Shaping a minibinder against a Rhodococcus helix-turn-helix regulator

The binder covers a mostly helical surface of its target, a helix-turn-helix transcriptional regulator from Rhodococcus, and extends onto neighbouring strands and loops. Arginines and lysines make this surface positively charged, while tyrosine, proline, alanine and glycine offer places for nonpolar packing.

Target sequence: MAADNIRMTPAVQAVLTLLLRHPEKEIYGYRVMDALGYSSGKTYRILARLTGANWLVRHDPGVDSVSGKPRVTYSIAPAARTTIKAALADARERERRGSRFRAHGPRLPPSIE

Starting minibinder, 77 residues: QPGTFEELYRRVGDGVAWPLYGMIVAMGLDPDQFSFEALERFLRNFARALKIKDEEDNEAAFEELEREIREEAAALQ

Modelled complex:
Amino acid sequence: MAADNIRMTPAVQAVLTLLLRHPEKEIYGYRVMDALGYSSGKTYRILARLTGANWLVRHDPGVDSVSGKPRVTYSIAPAARTTIKAALADARERERRGSRFRAHGPRLPPSIE
Amino acid sequence: QPGTFEELYRRVGDGVAWPLYGMIVAMGLDPDQFSFEALERFLRNFARALKIKDEEDNEAAFEELEREIREEAAALQ
Repeated sequence: MAADNIRMTPAVQAVLTLLLRHPEKEIYGYRVMDALGYSSGKTYRILARLTGANWLVRHDPGVDSVSGKPRVTYSIAPAARTTIKAALADARERERRGSRFRAHGPRLPPSIE
Repeated sequence: QPGTFEELYRRVGDGVAWPLYGMIVAMGLDPDQFSFEALERFLRNFARALKIKDEEDNEAAFEELEREIREEAAALQ
């Protein structure tokens, strides 16, 4: 199985960061959607990509007490935890390097002291 | 029609069927209202959209899928 290259967009980073708060916890996709303020399409395409890369585990549906409908949950795949953390760290390092270049620009406004 | 989505899952495997189910429920719609043919079409479009590498085109394909699902639901009213 070739390793999938997950593009670490800001949205993907946000989803992974949220899930890493409690990596063993199973969470409904709608809670990811609500927590991040994303549309259903955006949320579920990210969950599907990450599951297809074996970064997430999708769990068999249970009955959701709110809707009464079968709903699936997601959690960080234990085998992918180190890879995910490394990908996040690499993405954040790239952002820090971009911010460092901007920090050499004009001085901050006086209202920021 | 009981078991329509579970029958789709059985036929096409687990890769994208349940994410599609979750997406439809998150849209505020009942997946069980759709015919098997409609669900199969949505699933095919979901799977195709996931393969799009350009992020803007990928996002647009999922917006189109959302519109397709809403139009199908509206036609059932």

Helix 2 of the binder runs across target Tyr44, Arg58 and Pro70, helix 3 meets target Ala48, and helix 4 faces target Gly41, Arg45 and Arg49. Each trial mutates the parent sequence, meaning the best design so far. All structures and binding outcomes here are computed predictions, not measurements.

1. The Phe62Tyr variant's predicted affinity sinks below that of the parent sequence. Phe62, in helix 4, rests against target Arg45, whereas the tyrosine variant cannot be placed reliably on the target. The added hydroxyl may be hard to accommodate there.

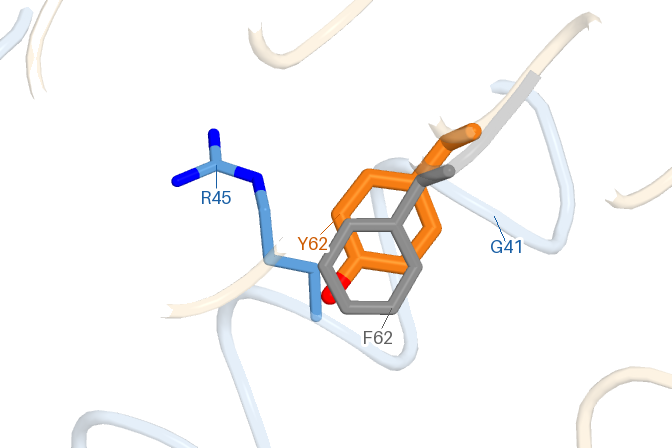
Phe62Tyr near target Gly41 and Arg45, with the old side chain in gray, the new one in orange and target residues in blue. Only one of the repeated predictions is pictured each time, with dashes for its possible hydrogen bonds; the discussion ignores those that don't recur across predictions.

2. Binding is evaluated for Ala26Phe, which is predicted to hurt it. Ala26, in helix 2, fits against target Met33 and Tyr44. With phenylalanine, no dependable binding arrangement emerges, suggesting that a space suited to a methyl group cannot take a ring.

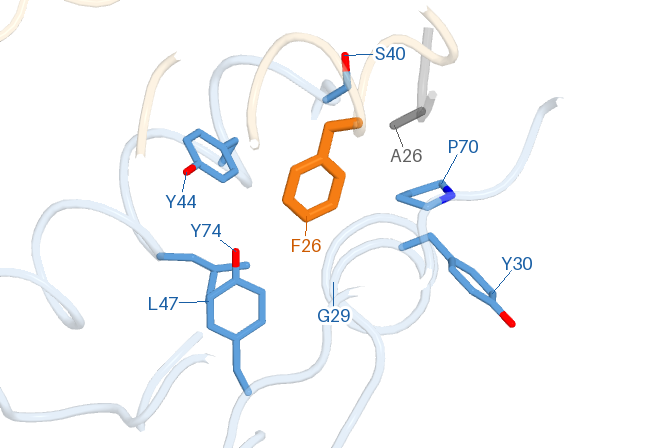
Ala26Phe among target residues including Tyr30, Tyr44 and Tyr74.

3. As a result of Phe46Asn+Leu50Phe, computed affinity is lost. Both original helix 3 residues lie against target Ala48, and the variant's position is uncertain. A polar amide at 46 or extra bulk at 50 could disturb this nonpolar contact, but their effects cannot be separated.

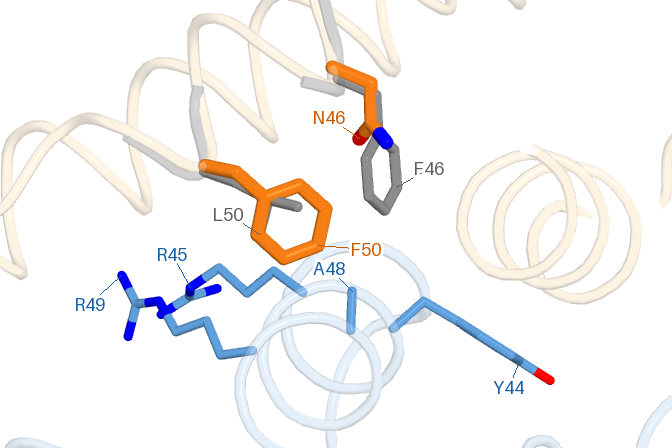
Phe46Asn+Leu50Phe laid onto the earlier design's pose, beside target Tyr44, Arg45, Ala48 and Arg49.

4. Introduced into this binder, Glu55Gln is a predicted setback. Glu55, in helix 4, touches target Arg7 and Thr9 and forms a salt bridge with target Arg49. The variant yields no trustworthy complex. Since glutamine keeps roughly the same shape, the negative charge is probably what matters.

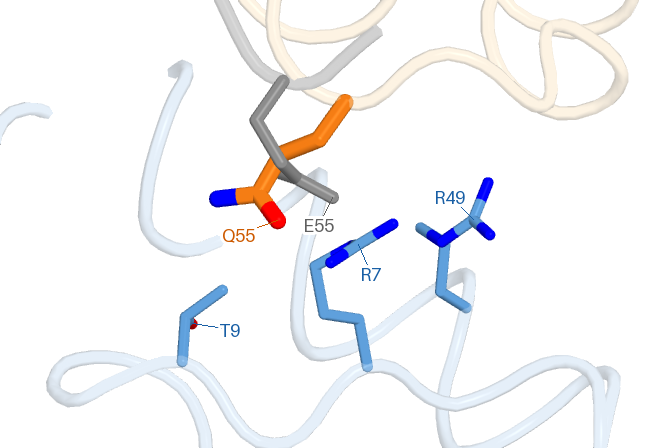
Glu55Gln with target Arg7, Thr9 and Arg49.

5. The Asn58Ser variant's predicted affinity rises far above that of the parent sequence. Asn58, in helix 4, hydrogen-bonds to target Arg45; serine keeps that bond and also packs against the arginine. The shorter side chain plausibly allows a closer fit. Asn58Ser is carried forward.

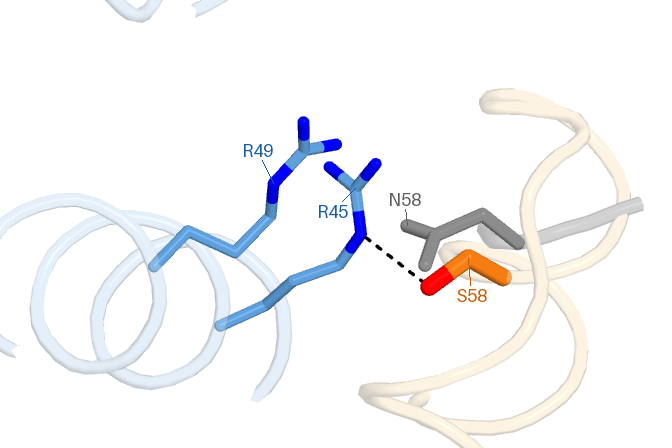
Asn58Ser with target Arg45 and Arg49.

6. Evaluated for binding, Met23Glu+Glu59Gln does great harm in the model. Met23, in helix 2, covers target Ser40, Gly41 and Tyr44, while Glu59, in helix 4, only grazes target Lys42 and Arg45. The variant has no reliable placement. Burying a charge where methionine lay is a likely cost, although neutralizing Glu59 may contribute.

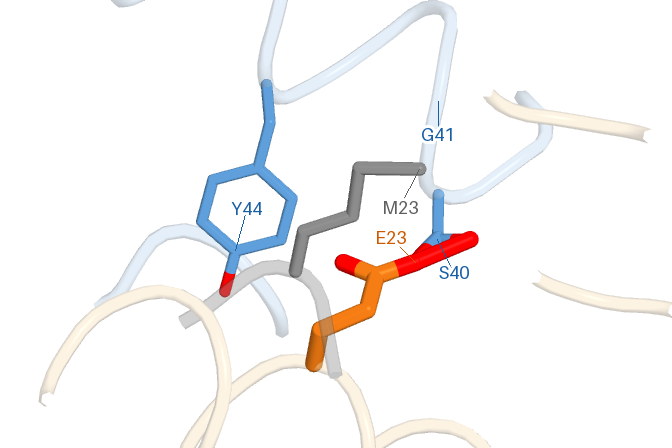
Met23Glu with target Ser40, Gly41 and Tyr44.

7. With Glu55Arg+Glu59Asp, much predicted affinity is lost. In the parent sequence, Glu55 now forms salt bridges with target Arg45 and Arg49, and Glu59 makes only glancing contact. The variant's contacts are uncertain, but arginine at 55 would be expected to repel these partners. That agrees with trial 4, though Glu59Asp may share the blame.

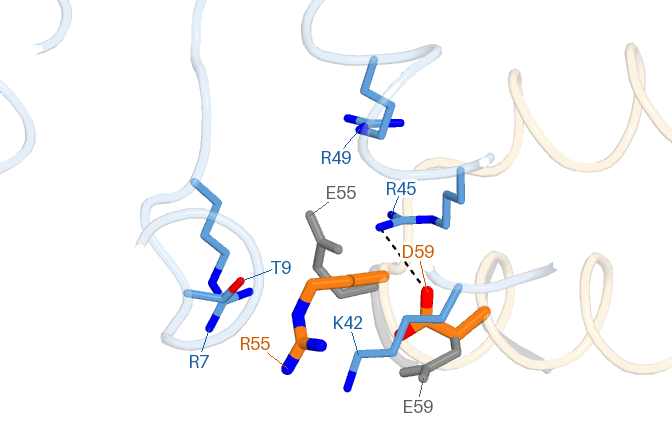
Glu55Arg+Glu59Asp with target Arg7, Lys42, Arg45 and Arg49.

8. Introduced into helix 2, Val16Asn is a predicted improvement for binding. Neither residue keeps a steady contact with the target, so the contacts do not explain the gain. Val16Asn joins the parent sequence.

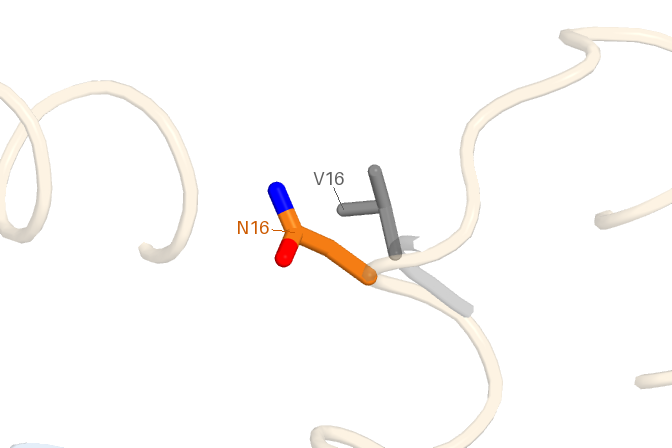
Val16Asn, with no target residue close enough to be drawn.

9. The Pro19Asp+Met23Tyr+Phe62Leu variant's modelled affinity falls below that of the parent sequence. In helix 2, Pro19 leans on target Arg58; aspartate forms a salt bridge with it, hydrogen-bonds to target Tyr74 and touches target Ala48. Tyr23 and Leu62 keep their predecessors' partners, and binder Trp18 and Leu50 gain packing. However, binder Glu59 loses a salt bridge to target Lys42, and binder Glu66 a hydrogen bond to target Ser40. These helix 4 losses may outweigh the gains, but no single mutation can be blamed.

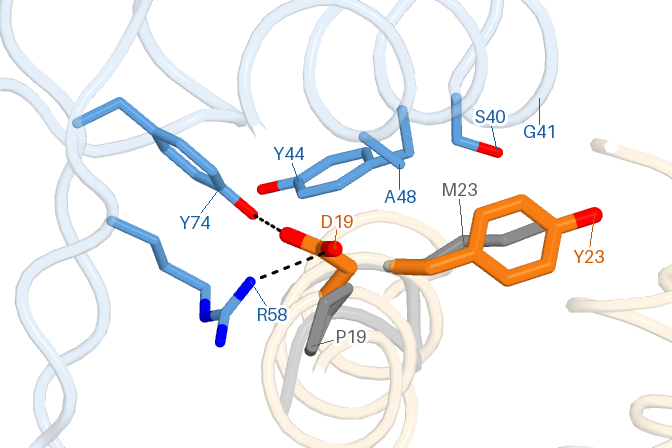
Pro19Asp+Met23Tyr with target residues including Tyr44, Arg58 and Tyr74.

10. Binding is evaluated for Ala75Arg, which is predicted neither to help nor to hurt appreciably. This helix 4 position makes no lasting target contact with either side chain, and the parent sequence keeps alanine.

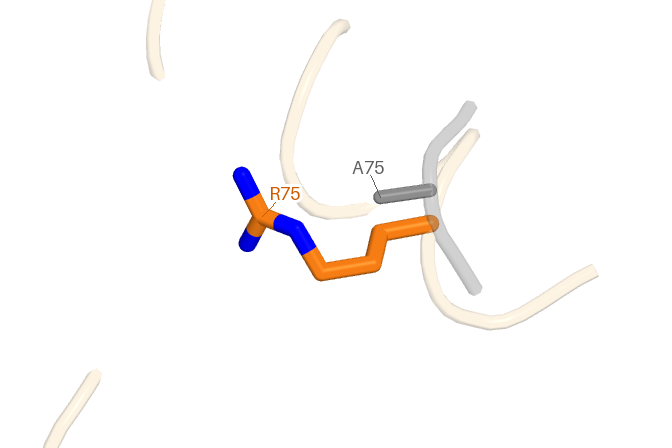
Ala75Arg, with no target residue near enough to be shown.

11. As a result of Pro19Asp+Leu43Phe, predicted affinity is gained. Asp19 again replaces proline's simple packing with a salt bridge to target Arg58, a hydrogen bond to target Tyr74 and contact with target Ala48. Position 43, in helix 3, has no steady target contact before or after. Binder Leu50 picks up target Arg45 as binder Ser58 lets go of it. Aspartate is the more evident source of the gain, which would point to Met23Tyr or Phe62Leu as the trouble in trial 9, but it is never tested alone. Both mutations are kept.

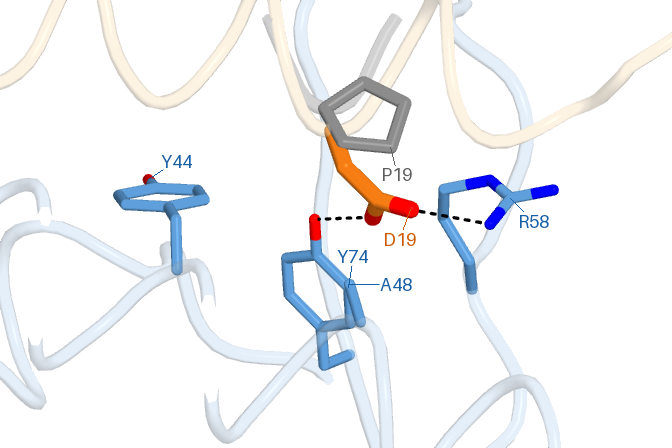
Pro19Asp with target Tyr44, Ala48, Arg58 and Tyr74.

12. Introduced together, Asp19Thr+Met23Gly+Leu50Tyr is a large setback for predicted binding. Thr19 touches target Tyr44 and hydrogen-bonds to target Arg58, but gives up the salt bridge and the bond to target Tyr74. Gly23 offers only a backbone hydrogen bond to target Ser40 in place of methionine's packing. Tyr50 retains target Ala48 and Arg49 but loses target Arg45. Binder Glu55 also loses its bridge to target Arg49, and binder Glu66 loosens its hold on target Ser40 and Gly41. Weaker charge pairing and packing probably both contribute.

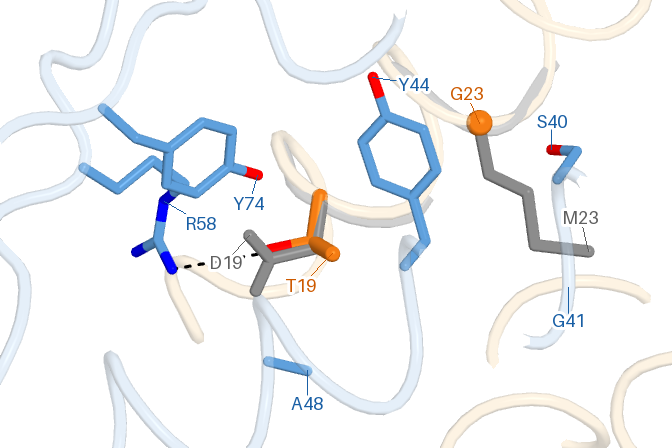
Asp19Thr+Met23Gly with target residues including Ser40, Tyr44, Arg58 and Tyr74.

13. The Leu50Gln+Glu59Phe variant's expected affinity sinks far below that of the parent sequence. Leu50 sits against target Arg45, Ala48 and Arg49, which polar glutamine hardly reaches. Phe59 lies against target Lys42 and Arg45 but cannot replace glutamate's salt bridge to the lysine. Either loss could account for the decline.

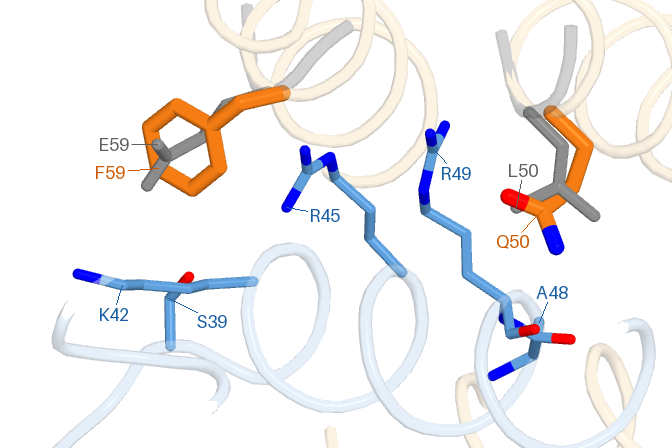
Leu50Gln+Glu59Phe with target Lys42, Arg45, Ala48 and Arg49.

14. When evaluated, Glu66Asp leaves computed binding about level. Glu66, in helix 4, hydrogen-bonds to target Ser40 and to the backbone of target Ser40 and Gly41. The shorter aspartate keeps only the bond to the serine side chain. Meanwhile binder Glu55 and Ser58 gain hydrogen bonds to target Arg45, and binder Leu50 leaves it. The changes may cancel, and the mutation is not kept.

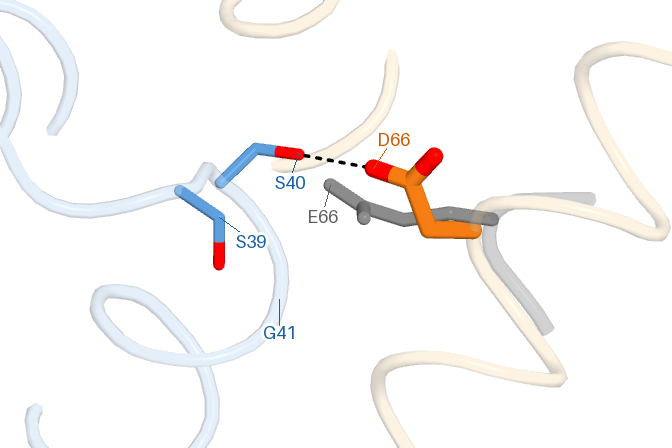
Glu66Asp with target Ser39, Ser40 and Gly41.

15. Through Gly13Arg+Ala47Ile+Glu66Thr, predicted affinity is gained. Positions 13, in a loop, and 47, in helix 3, make no steady target contact in either form. Thr66 merely brushes target Ser40 and Gly41, giving up glutamate's hydrogen bonds. Binder Ser58 regains target Arg45, while binder Met23 and Leu50 shed some contacts. These changes do not readily explain the gain, and all three mutations are carried forward without individual credit.

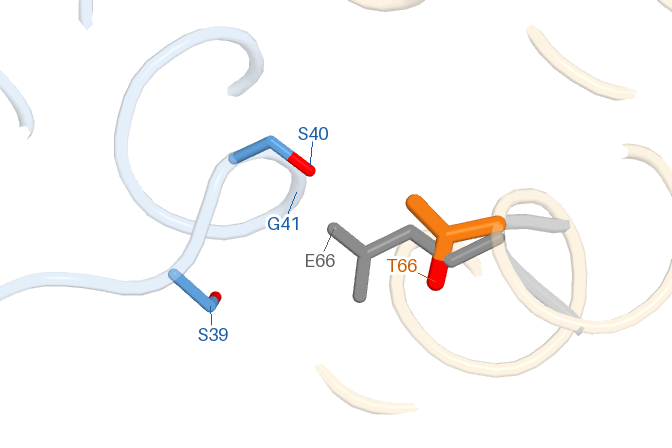
Glu66Thr with target Ser39, Ser40 and Gly41.

16. Introduced into helix 2, Met27Gln is an essentially neutral change for predicted binding. Both side chains only skim target Ser40, so polarity here seems to matter little. Methionine stays.

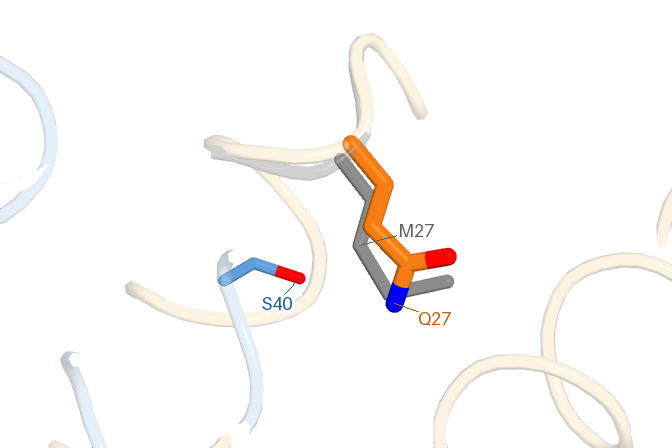
Met27Gln beside target Ser40.

The best design overall comes from trial 15 and is predicted to bind far better than the starting design, with a confidently modelled interface. It carries Gly13Arg+Val16Asn+Pro19Asp+Leu43Phe+Ala47Ile+Asn58Ser+Glu66Thr.

Final sequence: QPGTFEELYRRVRDGNAWDLYGMIVAMGLDPDQFSFEALERFFRNFIRALKIKDEEDSEAAFEELTREIREEAAALQ

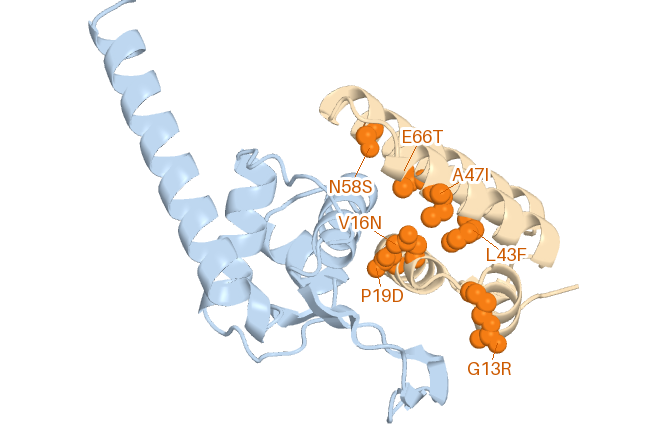
The whole final complex, with the target in pale blue, the binder in pale orange and side chains that differ from the start as orange spheres.

Against this target, the predictions favor acidic binder residues placed opposite basic ones: Asp19 at target Arg58, Glu55 at target Arg45 and Arg49, and Glu59 at target Lys42. Of these, only Glu55 is supported by a single mutation. They also favor a small hydrogen-bonding residue at binder position 58, where serine gives the clearest gain. Hydrogen bonds from binder position 66 appear dispensable.

For packing, the predictions favor a small residue at binder position 26 and methionine at 23 over target Tyr44, nonpolar Phe46 and Leu50 over target Ala48, and Phe62 against target Arg45. Binder Trp18 and Tyr21 cover the region around target Pro70, though neither is varied. The changes to avoid, by these predictions, are bulk at 26, a ring hydroxyl at 62 and loss of the negative charge at 55. Combined mutations argue more tentatively against replacing Met23 or making positions 46 and 50 polar.